# Reshaping a minibinder against a response regulator

The binder covers a largely nonpolar surface on a response regulator from the Telluria group: a short helix, the proline-containing loops on either side, a neighbouring strand and part of the last helix.

Target sequence: METKSPWIAVVDDDAAICRALVRLLRSAGLSARAFPGGAAFLQAISEQHPCCVILDVHMPELTGLDVQARLATLAPEMGVILISGHPKPQEQFRALHQLPLAYLQKPVNDQLLLDAIAQVYPQGLLS

Starting minibinder, 94 residues: SKEEVIKLAKEAIEKAESIEEAIEYVKKMIKLVEELIEDENISEEDKRKYKRAKYFLKVLLQGLEIFLEYGMEEGIEVVKKQLKKFIKMVEEIN

Predicted complex (target, then binder):
Amino acid sequence: METKSPWIAVVDDDAAICRALVRLLRSAGLSARAFPGGAAFLQAISEQHPCCVILDVHMPELTGLDVQARLATLAPEMGVILISGHPKPQEQFRALHQLPLAYLQKPVNDQLLLDAIAQVYPQGLLS
Amino acid sequence: SKEEVIKLAKEAIEKAESIEEAIEYVKKMIKLVEELIEDENISEEDKRKYKRAKYFLKVLLQGLEIFLEYGMEEGIEVVKKQLKKFIKMVEEIN
């Protein structure tokens, strides 16, 4: 009863990446919304949770790892997919404590992203 | 078999002492899980559960490969901790 329609969040401070990922998701028949940073995303989900969030690791103020850690308490059921331009071992170590659905390197491979989403997206909305 | 995957995961937790050893264990587990997914006799629900278990292992493998590249030996401990959760996940699959 928490959500009437499943949707996917995209959180990246790079607007071009947000546009590209939202376009990809919508072309695959998925509902998607973009957020320019972690704070905007966390504020928006207080009313309605996405089934999954695609999080850029390297963002100013709140990193994707900071957001992931907060989600472990606020919305532990939400799937998390991390994306990073250049993964670093300390970041990987931190991410593995809460085990994301995927940890993808930019540029993001379309099929790998869609496969990760399929782990949690309700079956009736994917073909 | 499911039992072989669980045995390998327990062995990795107990015996792996290097990132390279952990990688070898995880790769073997992935191959066994792929065989379970391709078994014509499993239900679609169990197939989905094994696919999720496979992606769990792939995330661990990616982490191990990065730890190896950068020489971060303490990374093996978070992987072993997550393998304990993996065992519970697989035990719940028929």

Every structure and outcome here is computed, and none has been measured. Each design is made from, and compared with, the best one so far, called the template. Edits carry forward only when a design becomes the template.

## Design 1

Leu60 to Glu, Ile66 to Arg and Phe67 to Tyr alter the binder's third helix. On the target, Leu60 grazes Leu96 and Leu99, Ile66 meets Pro87, Pro89 and Gln92, and Phe67 covers Pro89, Gln92, Phe93 and Leu96. The design underperforms badly in silico. No reliable binding mode emerges, perhaps because charges are costly to bury on this nonpolar patch.

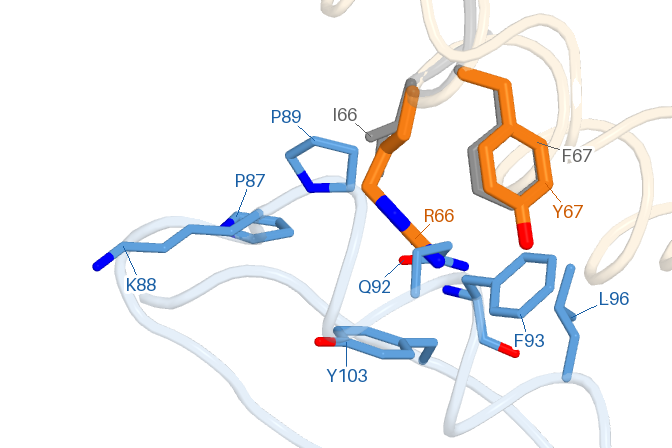
Ile66 to Arg and Phe67 to Tyr on the template's pose (old side chains gray, new orange), with target residues including Pro89 and Phe93 in blue. Only one of the repeated predictions is pictured each time, with dashes for its possible hydrogen bonds; the text counts only contacts that most of the models share.

## Design 2

Gly63 to Ala adds a methyl group beside target Gln92 and Leu96, while Ile66 to Glu replaces a contact with target Pro87, Pro89 and Gln92. Binding is predicted to be far weaker. The binder's placement becomes uncertain; crowding or a carboxylate against proline rings could be responsible.

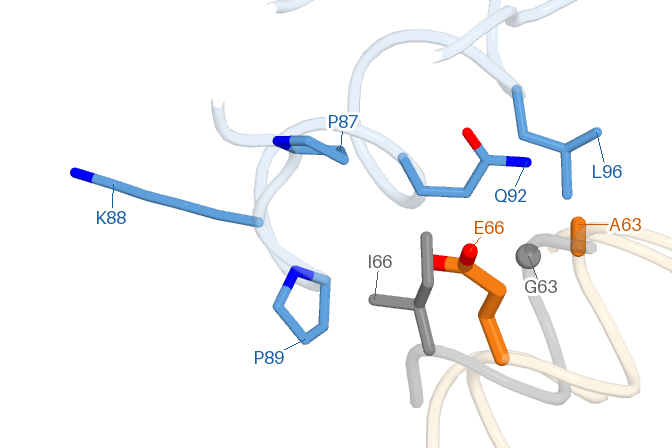
Ile66 to Glu and Gly63 to Ala, near target Pro87, Pro89, Gln92 and Leu96.

## Design 3

Ile66 to Met alone changes that same contact with target Pro87, Pro89 and Gln92. This design is predicted to bind more tightly and becomes the template. Met66 keeps both prolines and releases Gln92, suggesting that a flexible, unbranched nonpolar chain fits the rings better.

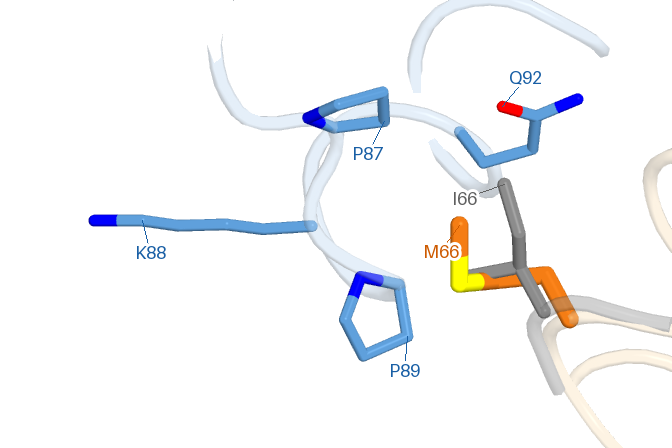
Ile66 to Met, beside target Pro87, Pro89 and Gln92.

## Design 4

Phe56 to Gly and Leu60 to Ala trim two residues resting on target Leu99, and Val78 to Leu enlarges one facing target Phe93, Leu96 and His97. Together they are predicted to destabilize the complex greatly. The binder shifts: Gly56 has no lasting contact, Ala60 only brushes Leu99, Leu78 meets Leu96 and Leu99, and Met66 leaves the target prolines. Lost packing and a helix-loosening glycine may both contribute.

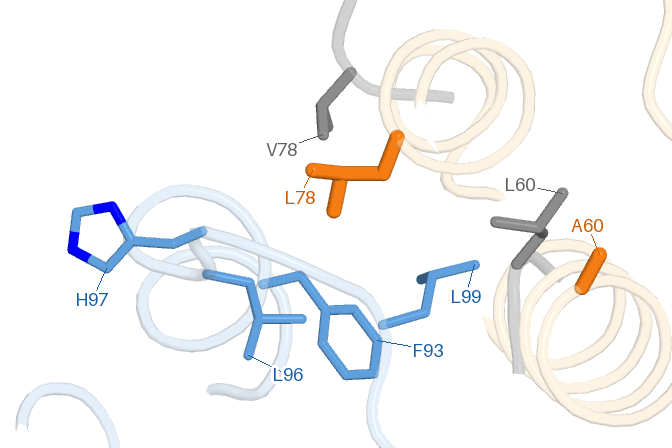
Val78 to Leu and Leu60 to Ala, with target Phe93, Leu96, His97 and Leu99.

## Design 5

The edits are Arg48 to Asn, Gln62 to Arg and Met72 to Ile. Arg48 skims target Gln123, Gln62 hydrogen-bonds to the backbone of target Tyr103, and Met72 reaches from a loop to target Pro89, Gln90 and Phe93. The set is predicted to be strongly deleterious. No convincing arrangement appears, possibly because the hydrogen bond or the loop's packing is disturbed.

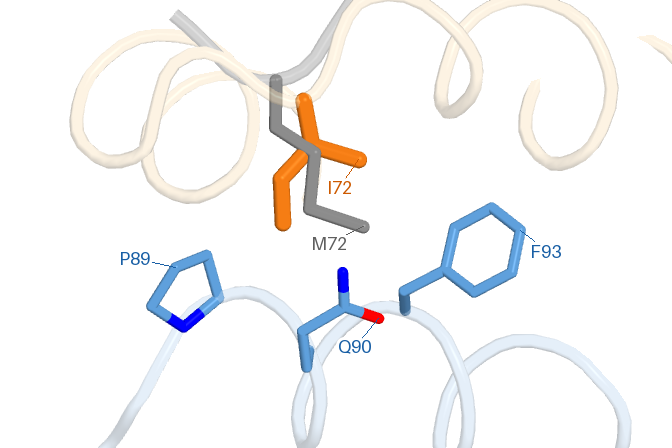
Met72 to Ile on the template's pose, near target Pro89, Gln90 and Phe93.

## Design 6

Ala22 to Leu changes a second-helix residue with no steady target contact, and Val78 to Leu changes the fourth helix opposite target Phe93, Leu96 and His97. The design outperforms the template in silico, so both edits carry forward. Leu78 keeps the same partners, and Leu22 stays off the interface. Fuller packing at 78 is plausible, although neither edit is tested alone.

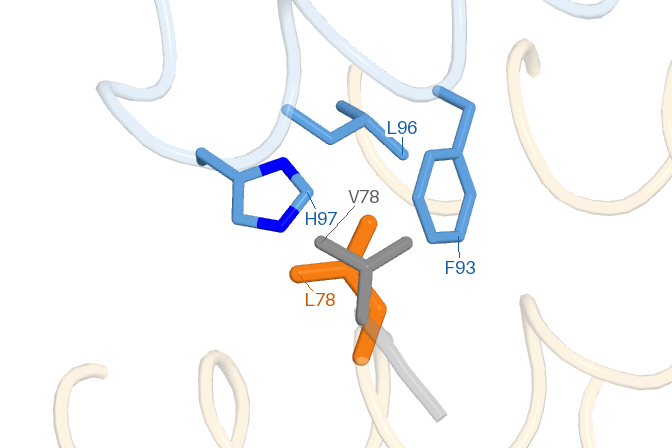
Val78 to Leu, beside target Phe93, Leu96 and His97.

## Design 7

Gln62 to Phe and Gln82 to Asn replace residues hydrogen-bonded to the target backbone at Tyr103 and Leu96, respectively. Phe67 to Ala removes a ring from target Gln92, Phe93 and Leu96. Much weaker binding is predicted. The binder finds no clear position, probably because polar anchors and nonpolar bulk change together.

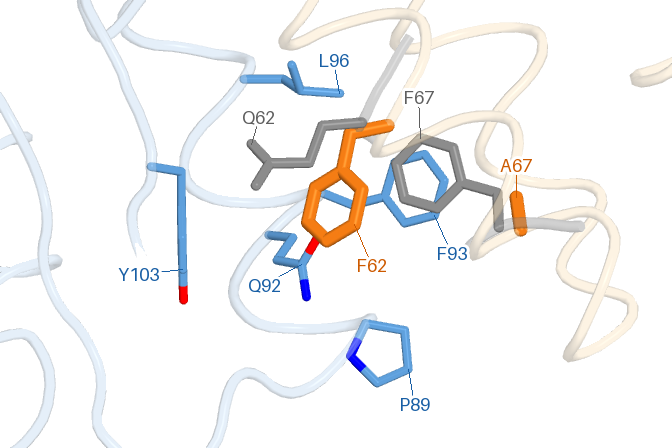
Phe67 to Ala and Gln62 to Phe, with target Gln92, Phe93, Leu96 and Tyr103.

## Design 8

Lys51 to Gly, Tyr55 to Met and Phe56 to Ala shrink third-helix side chains. Lys51 has no regular partner, Tyr55 lies on target Gln119, and Phe56 on target Leu99. The combination is predicted to stabilize the complex and becomes the template.

Gly51 grazes Gln119, Met55 reaches target Leu101, Ala116 and Gln119, and Ala56 retains Leu99. Binder Val59, Leu60 and Gln62 gain packing against target Ala102, Leu96 and Gln92, respectively, though binder Gln82 loses its backbone hydrogen bond. Smaller side chains may let the helix settle closer, but no single edit can be credited.

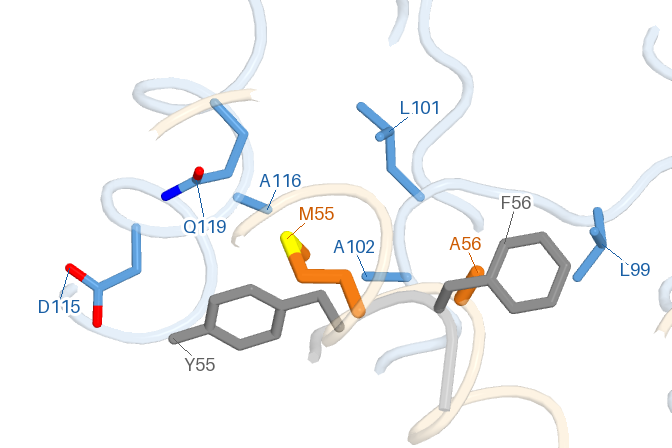
Tyr55 to Met and Phe56 to Ala, with target Leu99, Leu101, Ala116 and Gln119.

## Design 9

Leu60 to Asn alters a contact with target Leu96 and Leu99, and Glu74 to Ile one with target Phe93. In silico, this design underperforms by a wide margin. Its placement is unresolved; a polar amide may suit the leucines poorly, and branched isoleucine may fit awkwardly against the ring.

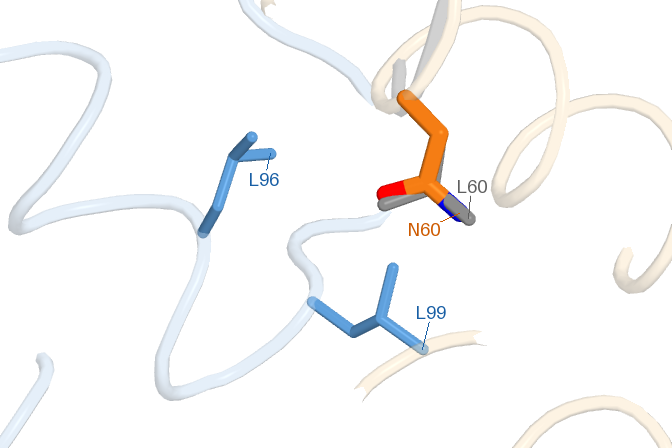
Leu60 to Asn on the template's pose, beside target Leu96 and Leu99.

## Design 10

Gln62 to Leu comes with Tyr70 to Leu and Gly75 to Val. Gln62 hydrogen-bonds to target Gln92 and the Tyr103 backbone, Tyr70 rests on target Pro89, and Gly75 lightly touches target Phe93. The predicted effect is severely deleterious. The binder docks differently, with Leu62 on target Leu101 and Gln119, Val75 on target Phe93 and Leu99, and Leu70 disengaged. Lost hydrogen bonds or added bulk at 75 could drive the move.

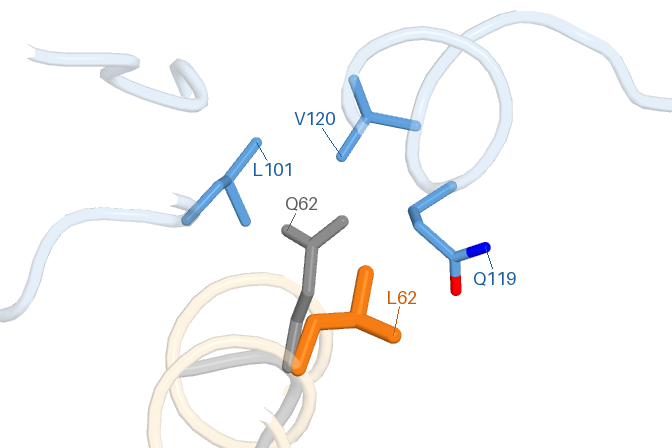
Gln62 to Leu, with the template laid onto the new pose, near target Leu101, Gln119 and Val120.

## Design 11

Tyr70 to Gln removes a ring from target Pro89, while Leu78 to Phe adds one at target Phe93, Leu96 and His97. The design is predicted to bind far more weakly. Both positions keep their partners, so those contacts do not explain the result. Elsewhere, binder Arg52 trades packing on target Gln119 for a hydrogen bond to the backbone of target Glu77, Leu60 leaves target Leu96, and Gln62 loses its hydrogen bond to target Gln92.

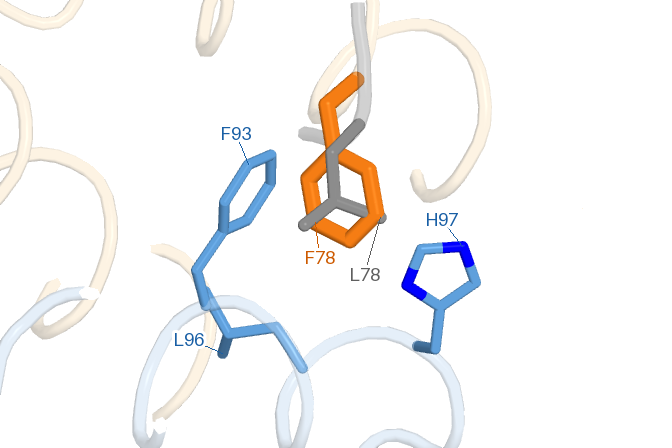
Leu78 to Phe, with target Phe93, Leu96 and His97.

## Design 12

Gln82 to Asn shortens a side chain lying against target Leu96. This alone is predicted to destabilize the complex severely. No dependable binding mode remains, and since the amide is retained, reach or helix preference may be what matters.

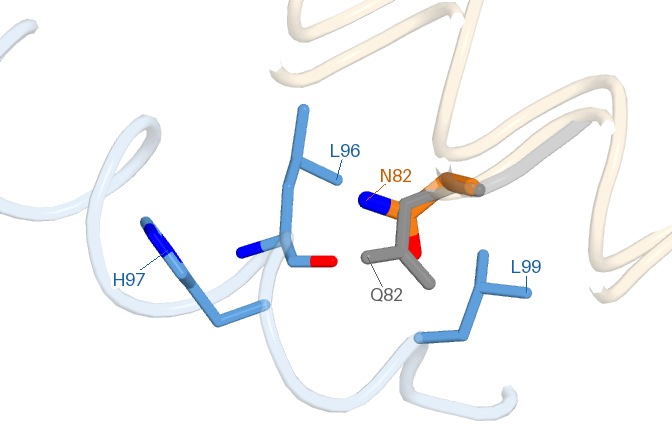
Gln82 to Asn on the template's pose, near target Leu96, His97 and Leu99.

## Design 13

Phe86 to Leu changes a fourth-helix residue without sustained target contact. The edit is predicted to be about neutral and is not kept. Leu86 also stays clear of the target, which likely explains the indifference.

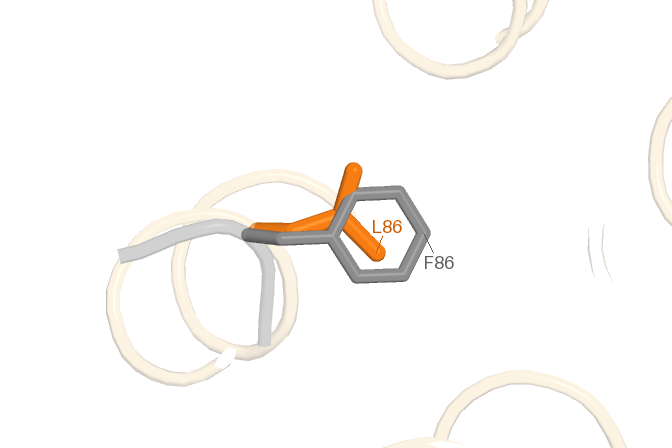
Phe86 to Leu, with no target residue near enough to draw.

## Design 14

Tyr70 to Phe removes the hydroxyl from the ring on target Pro89. Predicted binding is much weaker. The binder cannot be placed reliably, suggesting that the hydroxyl matters, though the proline contact does not show why.

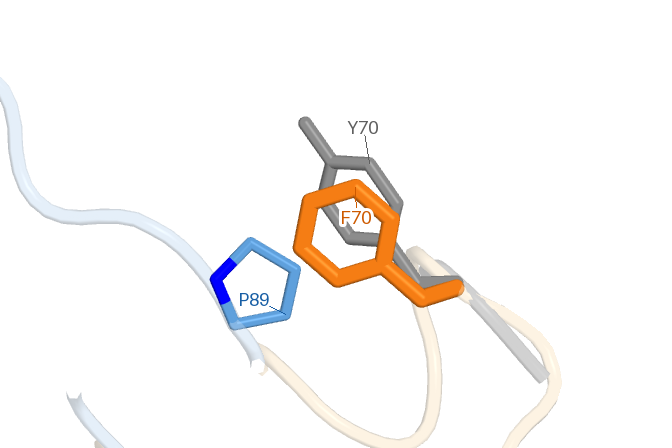
Tyr70 to Phe on the template's pose, beside target Pro89.

## Design 15

Glu74 to Asn shortens and neutralizes a side chain touching target Phe93. The design greatly underperforms in silico and has no well-defined placement. Glutamate's longer stem may support the ring, or its charge and helix preference may steady the binder.

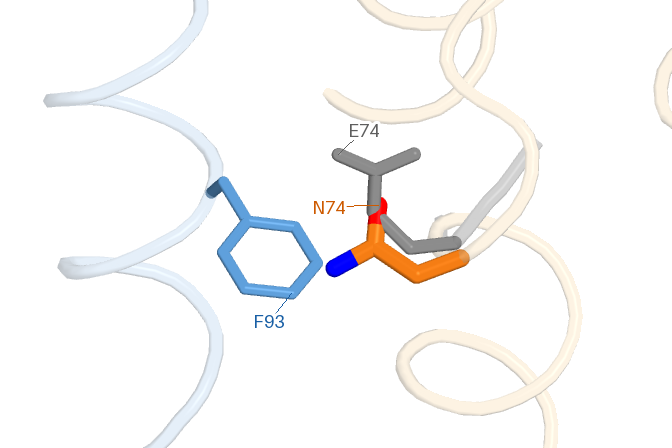
Glu74 to Asn on the template's pose, beside target Phe93.

## Design 16

Lys47 to Asn and Arg48 to His replace residues that respectively brush target Gln119 and lie against target Gln123. The pair is predicted to be highly deleterious. No trustworthy arrangement results, hinting that long, positive side chains help at this edge, although such modest contacts explain little.

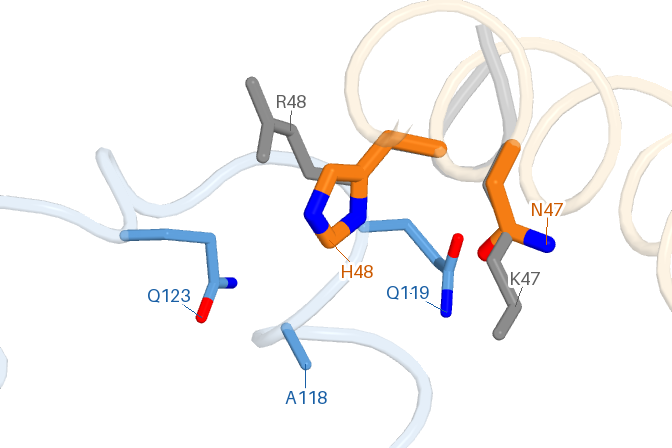
Arg48 to His and Lys47 to Asn on the template's pose, near target Gln119 and Gln123.

## Design 17

This design combines Gln62 to Lys, Leu78 to Ile and Gln82 to Arg. On the target, Gln62 bonds to Gln92 and Tyr103, Leu78 covers Phe93, Leu96 and His97, and Gln82 touches Leu96. A large destabilization is predicted. The binder reorients, putting Lys62 on target Leu101 and Gln119, Ile78 on His97 alone, and Arg82 on target Ala72 and Leu99. One possible cause is that lysine cannot both donate and accept hydrogen bonds as glutamine does.

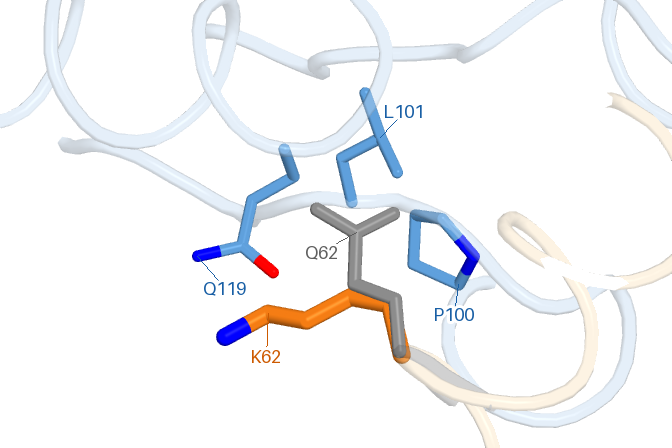
Gln62 to Lys, with the template laid onto the new pose, near target Pro100, Leu101 and Gln119.

## Design 18

Arg52 to Asn joins Phe67 to Leu and Glu74 to Met. Arg52 lies along target Gln119 and Val120, bonding to the former's backbone; Phe67 covers target Gln92, Phe93 and Leu96; Glu74 also meets Phe93. The design is predicted to bind much more weakly. In a different orientation, Asn52 meets target Glu77, Leu67 target Phe93 and Leu99, and Met74 target Arg94. Losing arginine's reach or the aromatic face may free the binder to move.

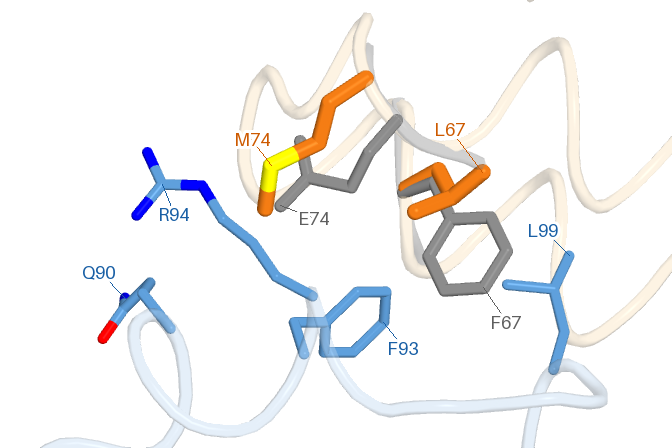
Phe67 to Leu and Glu74 to Met, with the template laid onto the new pose, near target Phe93, Arg94 and Leu99.

## Design 19

Tyr70 to Gln, Glu74 to Asp and Gln82 to His alter contacts with target Pro89, Phe93 and Leu96, respectively. The result underperforms heavily in silico. Those contacts persist, and His82 adds a hydrogen bond to the Leu96 backbone and packing on target His97 and Leu99. Binder Val59 gains Leu99 too, but binder Arg52, Ala56 and Phe67 lose packing on target Gln119, Leu99 and Gln92, respectively. The local gains may come at the expense of overall fit.

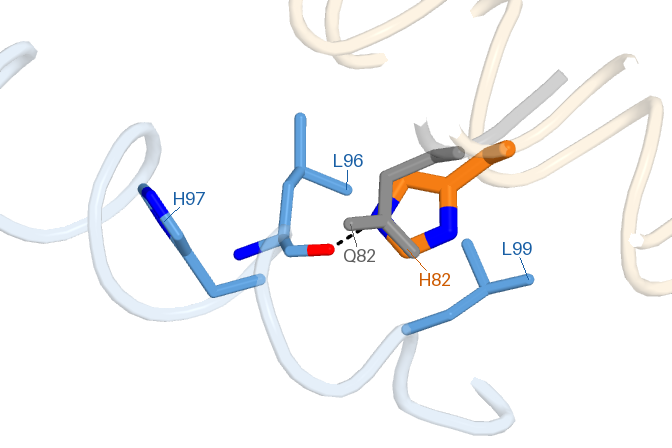
Gln82 to His, beside target Leu96, His97 and Leu99.

## What this target wants from a binder

The best overall is Design 8, carrying Ala22 to Leu, Lys51 to Gly, Tyr55 to Met, Phe56 to Ala, Ile66 to Met and Val78 to Leu. It far outperforms the starting binder in silico, with a confidently predicted interface.

Final sequence: SKEEVIKLAKEAIEKAESIEELIEYVKKMIKLVEELIEDENISEEDKRKYGRAKMALKVLLQGLEMFLEYGMEEGIELVKKQLKKFIKMVEEIN

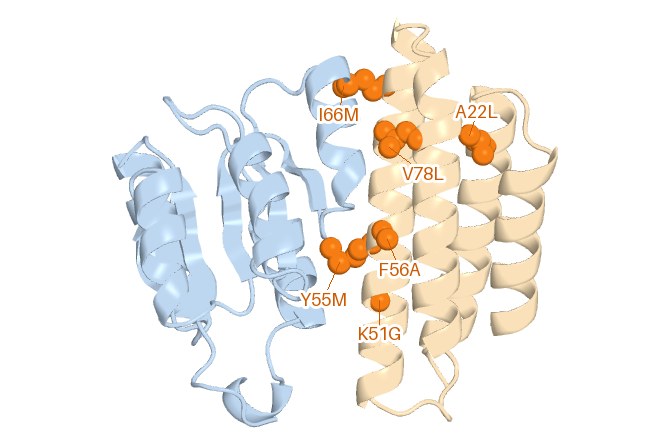
The final complex, with the target pale blue, the binder pale orange and side chains that differ from the start as orange spheres.

The predictions favor a nonpolar centre, with binder Phe67 and Leu78 on target Phe93 and Leu96, and Leu60 bridging target Leu96 and Leu99. Flexible Met66 and Met72 join Tyr70 around target Pro89. Further along, they favor a slim helix face, with binder Met55 on target Leu101 and Ala116, small Ala56 on target Leu99, and Val59 on target Pro100 and Ala102.

Around this centre, they favor long polar side chains: binder Gln62 hydrogen-bonding to target Gln92 and the Tyr103 backbone, Arg52 to the target Gln119 backbone, and Arg48, Glu74 and Gln82 resting on target Gln123, Phe93 and Leu96, respectively.

The clearest predicted penalties come from single edits: asparagine at binder position 74 or 82, and loss of the Tyr70 hydroxyl. Charge at 66, small or polar residues at 60, and replacements for Gln62 or Phe67 also look unfavorable, although they appear only alongside other edits.